A lone tryptophan sits on a helix of the target, a CheY-subfamily two-component response regulator from Moorena, beside a stretch of leucines and valines bordered by charged residues. A 64-residue minibinder meets this site with two helices and the loop between them. All structures and binding effects described here come from model predictions, and none is an experimental observation.

Target sequence: MGINLDHEFIKPGAMNKTILLIENDKVLRSNFSDLLELEGFNVLTSDDGWLGLNLAKVVRPDLIICEINIPSLDGYELLQILRDRLKTAKTPFIFLTSQSKEDGYARAKELGANDYLTKPVDSRELLAAINQQLRILPLTSNRA

Starting binder sequence: NPDDGNLTPEERKQFRKIARFIVRAIRAPDSEEDYADIRELKAFLIKKYPGFAAVYERVAAEMA

The two are predicted to dock like this:
Amino acid sequence: MGINLDHEFIKPGAMNKTILLIENDKVLRSNFSDLLELEGFNVLTSDDGWLGLNLAKVVRPDLIICEINIPSLDGYELLQILRDRLKTAKTPFIFLTSQSKEDGYARAKELGANDYLTKPVDSRELLAAINQQLRILPLTSNRA
Amino acid sequence: NPDDGNLTPEERKQFRKIARFIVRAIRAPDSEEDYADIRELKAFLIKKYPGFAAVYERVAAEMA
């Protein structure tokens, strides 16, 4: 009864969802990952675009959150490659970036990003965007 | 400024998660293309991150 099987049961919704977070800033990557883990998501992280691409191909996460300005492949290049692959073409993809919507939104939309969030973002705004893409209905908000 | 192969606690945590995915995927690939992608990811990680091979082997032994 101690720390065994019953404490590891996953709640419906978030607990079976894997998020890939691609963010080169170590502090932001850690803070966002911790937030998402507290919310029950299984989180994998990457600090560069090439690792992020290869993780996306193998893990096939339920959602990708990606900064635009990252090493090796930038977020636009990464999104374009994923959309061109049958197995990842429909993966929900959110940009979370310092690049303003004026500078990046049109290109992001054209490439097929599902959402575009600018930093700073509060935790409620981020979680709402994630739940929208994963079709998870929050218990306290029925008509977001 | 180079990190000469030392894994931070955060990097080790992430590499252990990634290793578990790779171990499961290698044992039950959905297709030849999936297996090729899995092998490519593993090879990339071993080549780029000197500490990954040791983490992988430990995780694979734990899951045996």
């Amino acid at each position: 009864m101690g720390i065994n099987l019953d404490h590891e049961f996953i709640k419906p919704g978030a607990m079976n969802k894997t998020i890939l977070l691609i963010e080169n800033d170590k502090v932001l990557r850690s803070n966002f990952s911790d937030l998402l883990e507290l919310e029950g998501f299984n989180v994998l992280t990457s600090d560069d675009g090439w690792l992020g691409l290869n993780l996306a191909k193998v893990v096939r996460p339920d959602l990708i959150i990606c900064e635009i300005n990252i090493p090796s492949l930038d977020g636009y290049e990464l999104l374009q490659i994923l959309r061109d692959r049958l197995k990842t073409a429909k993966t929900p993809f959110i940009f979370l970036t310092s690049q303003s919507k004026e500078d990046g939104y049109a290109r992001a939309k054209e490439l097929g990003a599902n959402d575009y969030l600018t930093k700073p973002v509060d935790s409620r705004e981020l979680l709402a965007a994630i739940n929208q893409q994963l079709r998870i209905l929050p218990l306290t908000s029925n008509r977001a | 400024n180079p990190d000469d192969g030392n894994l931070t606690p955060e990097e080790r945590k992430q590499f252990r998660k990634i290793a578990r995915f790779i171990v499961r995927a290698i044992r039950a690939p959905d297709s030849e293309e999936d297996y090729a992608d899995i092998r490519e990811l593993k090879a990339f990680l071993i080549k780029k991150y000197p500490g990954f091979a040791a983490v992988y082997e430990r995780v694979a032994a734990e899951m045996a």

Every edit is made in the binder, and each variant is compared with the parent sequence, meaning the best design up to that point.

F21V, in the first helix, leaves predicted binding unchanged. The phenylalanine rests against target L44 and V59, while the smaller valine reaches only V59. The lost contact has no evident cost in this background, and the parent keeps F21.

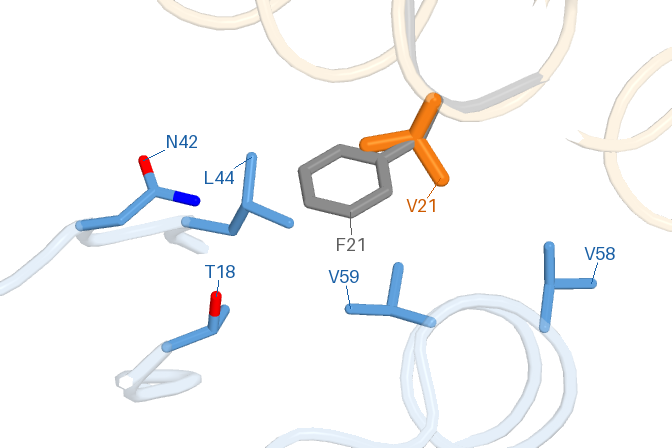
F21V near target L44, V58 and V59, with the old side chain in gray, the new one in orange and target residues in blue. Only one of the repeated predictions is pictured each time, with dashes for its possible hydrogen bonds; some don't hold up in repeat predictions, and the text doesn't count them.

I18T, also in the first helix, is predicted to be harmless. Isoleucine lies against target L55, whereas the smaller, more polar threonine only grazes target L44 and L55. That hydrophobic contact seems to contribute little. Like any edit that merely ties with the parent, this one is not carried forward.

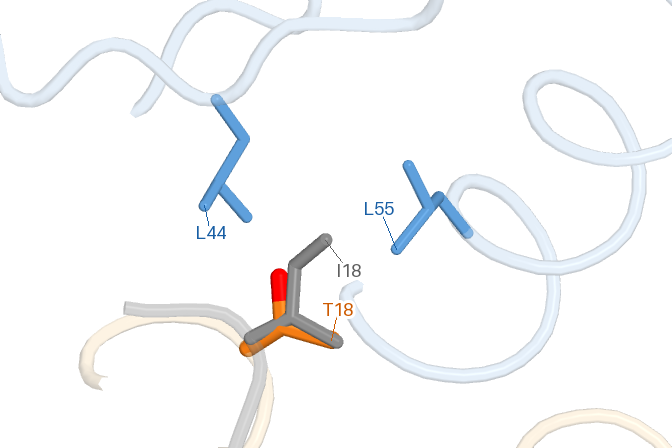
I18T beside target L44 and L55.

With L41Q, in the second helix, computed binding goes down. Leucine nestles against target N54, L55 and V58. Glutamine hydrogen-bonds to N54 and touches K57 and V58, but leaves L55. Other binder residues pick up contacts too, yet these apparently cannot offset placing a polar amide on a largely hydrophobic surface. L41 stays.

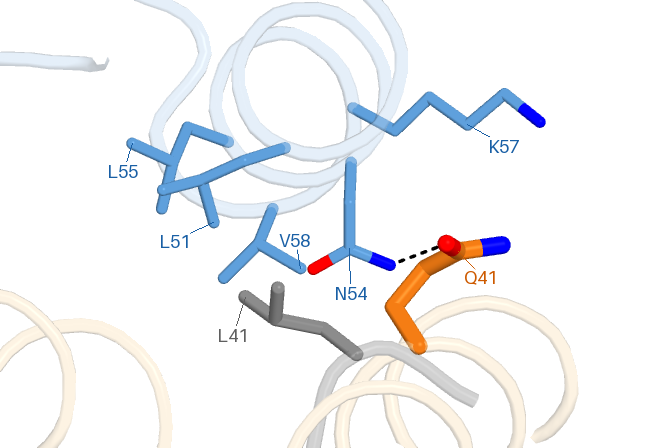
L41Q among target N54, L55, K57 and V58.

K13H makes no difference to computed binding. The first-helix lysine forms a salt bridge with target E37, which the shorter, mostly neutral histidine hardly reaches. Binder K17 also pairs with E37 in the parent, which may make this bridge dispensable.

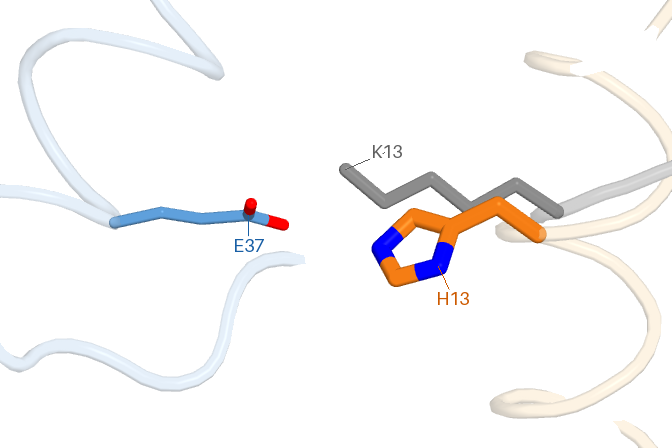
K13H opposite target E37.

Together, E10H and L41F leave predicted binding where it was. In the first helix, position 10 loses a faint contact with target S30. Phenylalanine at 41 keeps the leucine's partners and adds target W50 and L51, while binder Q14 stops leaning on target T45. A larger hydrophobic residue seems to fit at 41, though neither edit is tested alone.

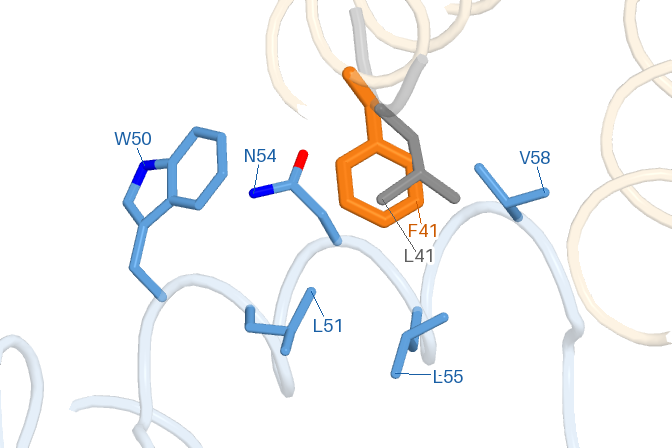
L41F with target W50, L51, N54, L55 and V58.

The pair K17E and F44G is predicted to be harmless. At binder position 17, glutamate gives up a salt bridge to target E37 and a hydrogen bond to the target V43 backbone, bonding to target N42 instead. In the second helix, glycine removes the ring that covered target W50 and L51. A new salt bridge from binder K48 to target D47 may compensate, but the effects cannot be separated.

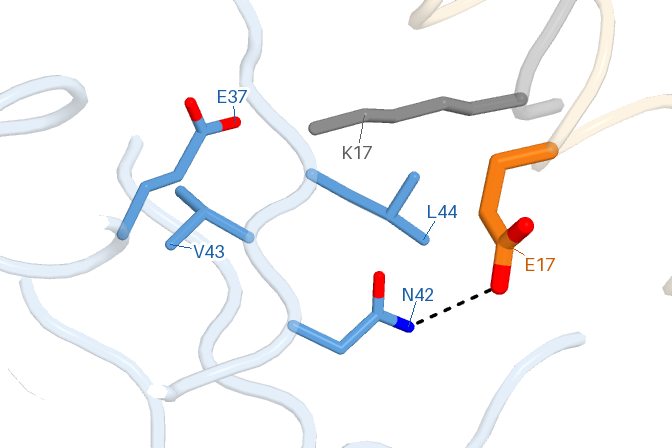
K17E alongside target E37, N42, V43 and L44.

E40D brings neither a predicted gain nor a loss. Shortening this second-helix acid breaks its salt bridge with target K57 and leaves it without a stable partner. Binder D37 also pairs with K57 in the parent and may be sufficient.

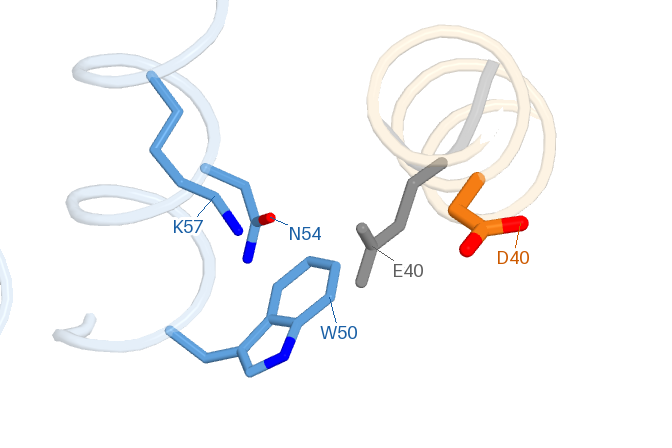
E40D near target W50, N54 and K57.

Computed binding holds steady with E10Q. Glutamate only brushes target S30, while glutamine settles against it and forms a hydrogen bond. Such a bond competes with water, which may be why it adds nothing evident.

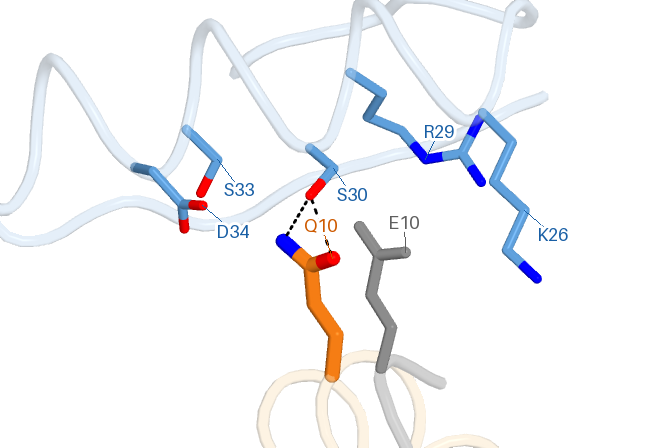
E10Q near target R29, S30 and S33.

Predicted binding is unchanged by K13E. Reversing the charge removes the salt bridge to target E37 and leaves no lasting contact. Taken with K13H, this suggests that the interface depends little on binder position 13.

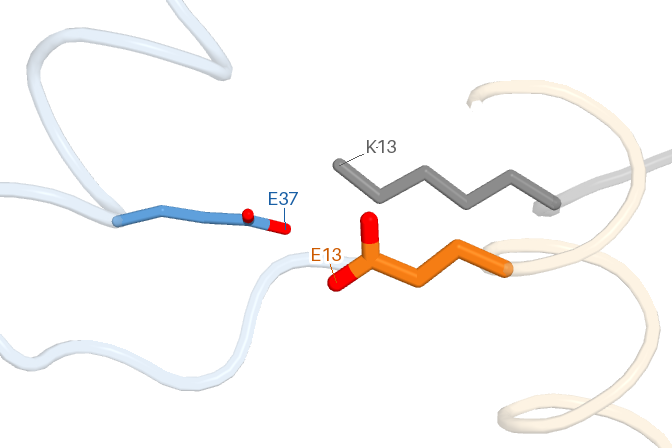
K13E opposite target E37.

Combining D34P with L45N gives a large predicted loss, and both are discarded. Proline removes the salt bridge to target K87, asparagine all but loses the leucine's contact with target L51, and binder D30 parts from target R60. Proline may also disturb the beginning of the second helix, while asparagine is a poor partner for a hydrophobic surface. Either edit, or both, could be responsible.

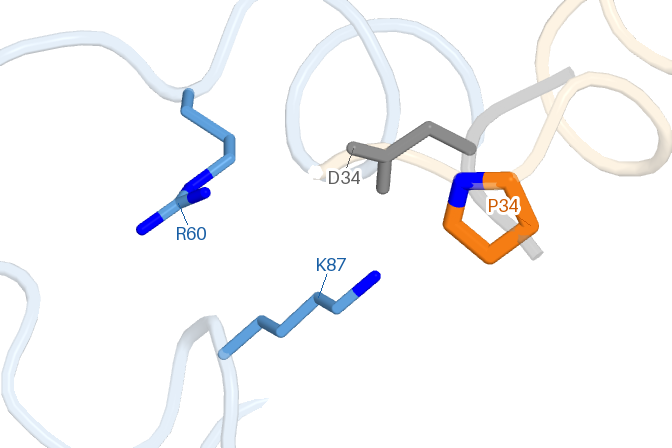
D34P near target R60 and K87.

F44L is predicted to be helpful, and this variant becomes the parent sequence. Leucine retains the phenylalanine's contacts with target W50 and L51 and also reaches target N54, while binder K48 gains a salt bridge to target D47. The branched side chain may fit this helical surface better than a flat ring. The same bridge appears in the K17E and F44G variant without a net gain, so its share is uncertain.

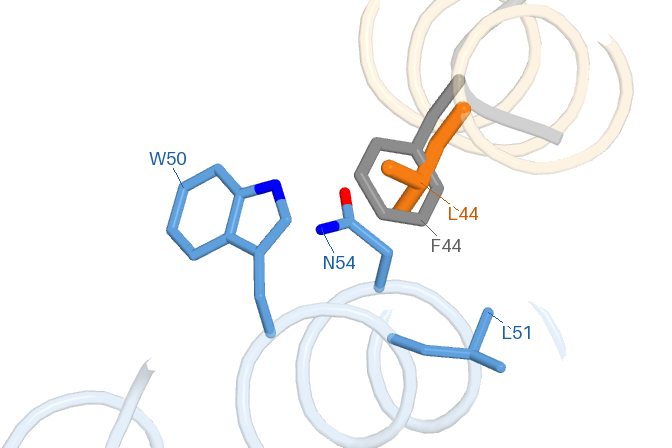
F44L against target W50, L51 and N54.

On the new parent, D30E has no effect on predicted binding. Either acid at this loop position forms a salt bridge with target R60, so the extra length appears to be tolerated. Binder E33 loses its bridge to target R85 at no apparent cost, and D30 is retained.

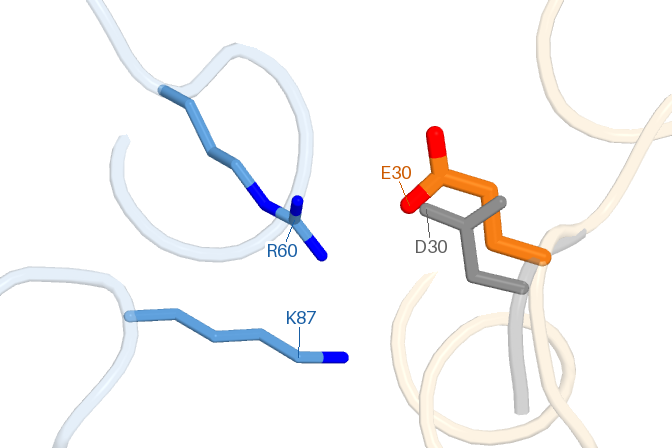
D30E near target R60 and K87.

Predicted binding is reduced by L44N. The binder's leucine fits against target W50, L51 and N54, but asparagine only skims W50 and N54. The two side chains are similar in size, which points to lost hydrophobic contact as the cause. An added salt bridge from binder D34 to target R60 does not rescue the variant, and leucine stays.

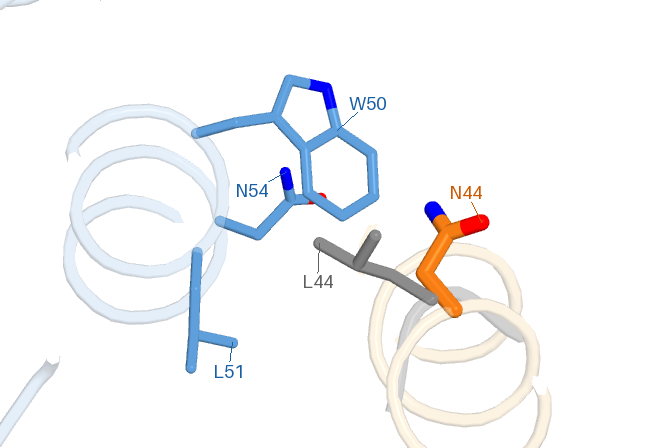
L44N beside target W50, L51 and N54.

F21Y is neutral for computed binding. Tyrosine preserves the ring's contacts with target L44 and V59 and adds hydrogen bonds to target T18 and N42. These may only repay the cost of taking the hydroxyl out of water. The parent keeps phenylalanine.

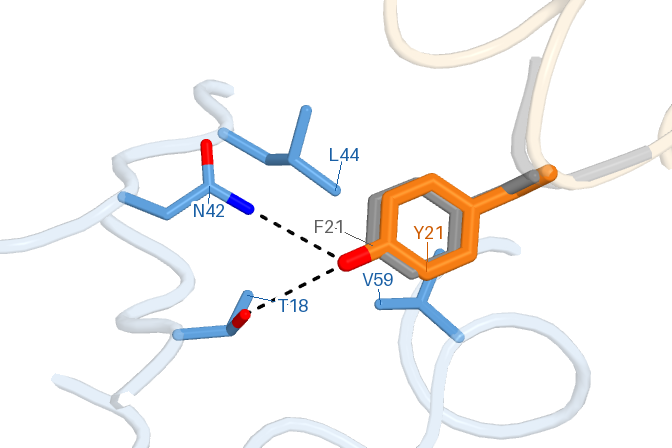
F21Y with target T18, N42, L44 and V59.

D37W results in a predicted loss and is dropped. This second-helix aspartate forms salt bridges with target K57 and R85, whereas tryptophan lies against target K57 and V58 with no charge to offer. Binder K17 also slips off target L44, and binder E33 separates from target R85. Since that last bridge is lost harmlessly in D30E, the aspartate's own charge pairing is a likelier explanation.

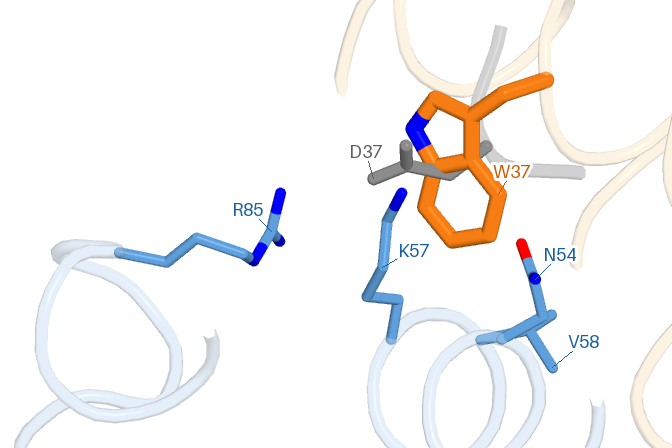
D37W among target N54, K57, V58 and R85.

With I38G and Y49E together, computed binding goes up, and both edits enter the parent sequence. Glycine in the second helix gives up most of the isoleucine's contact with target V58. Glutamate, in the following loop, loses the tyrosine's hydrogen bond to target D47 and its contact with target L51. These local losses do not explain the gain. Elsewhere, binder S31 gains a hydrogen bond to target K87 and binder D34 a salt bridge to target R60, so the binder may sit differently, but neither edit can be credited alone.

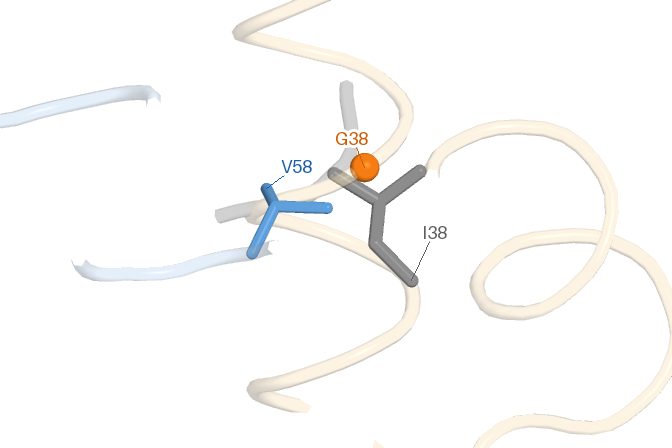
I38G beside target V58.

Applied to this parent, F21V reduces predicted binding and is not kept. Valine touches target V58 and V59 but loses the ring's contact with target L44. The same edit is predicted to be harmless in the starting sequence, so its effect depends on the background. One possibility is that the ring matters more once binder I38 no longer covers the adjacent hydrophobic surface.

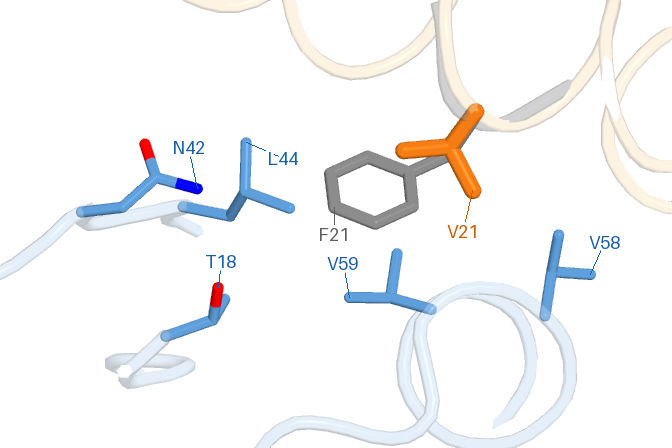
F21V near target L44, V58 and V59.

The best design overall carries I38G, F44L and Y49E, and shows a large predicted gain in binding over the start.

Final binder sequence: NPDDGNLTPEERKQFRKIARFIVRAIRAPDSEEDYADGRELKALLIKKEPGFAAVYERVAAEMA

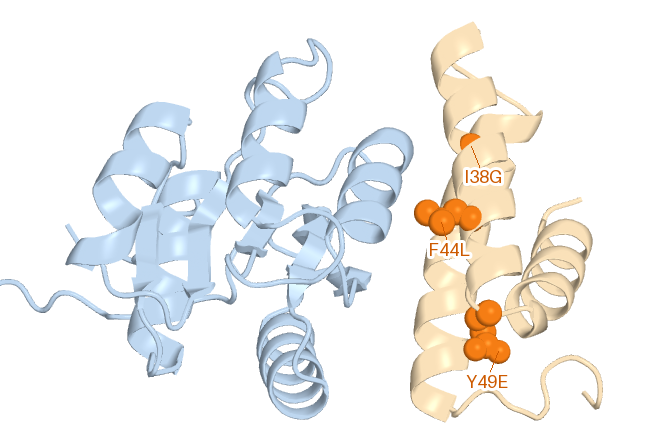
The final complex, with the target in pale blue, the binder in pale orange and the side chains that differ from the start as orange spheres.

Against this target, the predictions favor a hydrophobic face on the binder's second helix, laid along target W50, L51, L55 and V58. Leucine suits binder position 41, where phenylalanine also seems tolerated, and is the best residue tried at binder position 44. Binder L45 completes this face, although it is never tested alone. On the first helix, an aromatic residue at 21 is the safer cover for target L44 and V59. Glycine at 38 and glutamate at 49 are favored as a pair.

Beside this core, the predictions favor acidic binder residues at 30, 34 and especially 37, facing target K57, R60, R85 and K87. Binder Q14 and K17 hydrogen-bond to the backbone of a target strand and binder K48 pairs with target D47 and D48, though no variant shows these to be essential. Binder positions 10, 13, 18 and 40 tolerate the replacements tried. The changes to avoid, as modelled, are polar amides at 41 or 44, a bulky neutral ring at 37, proline at 34 combined with asparagine at 45, and valine at 21 in the final background.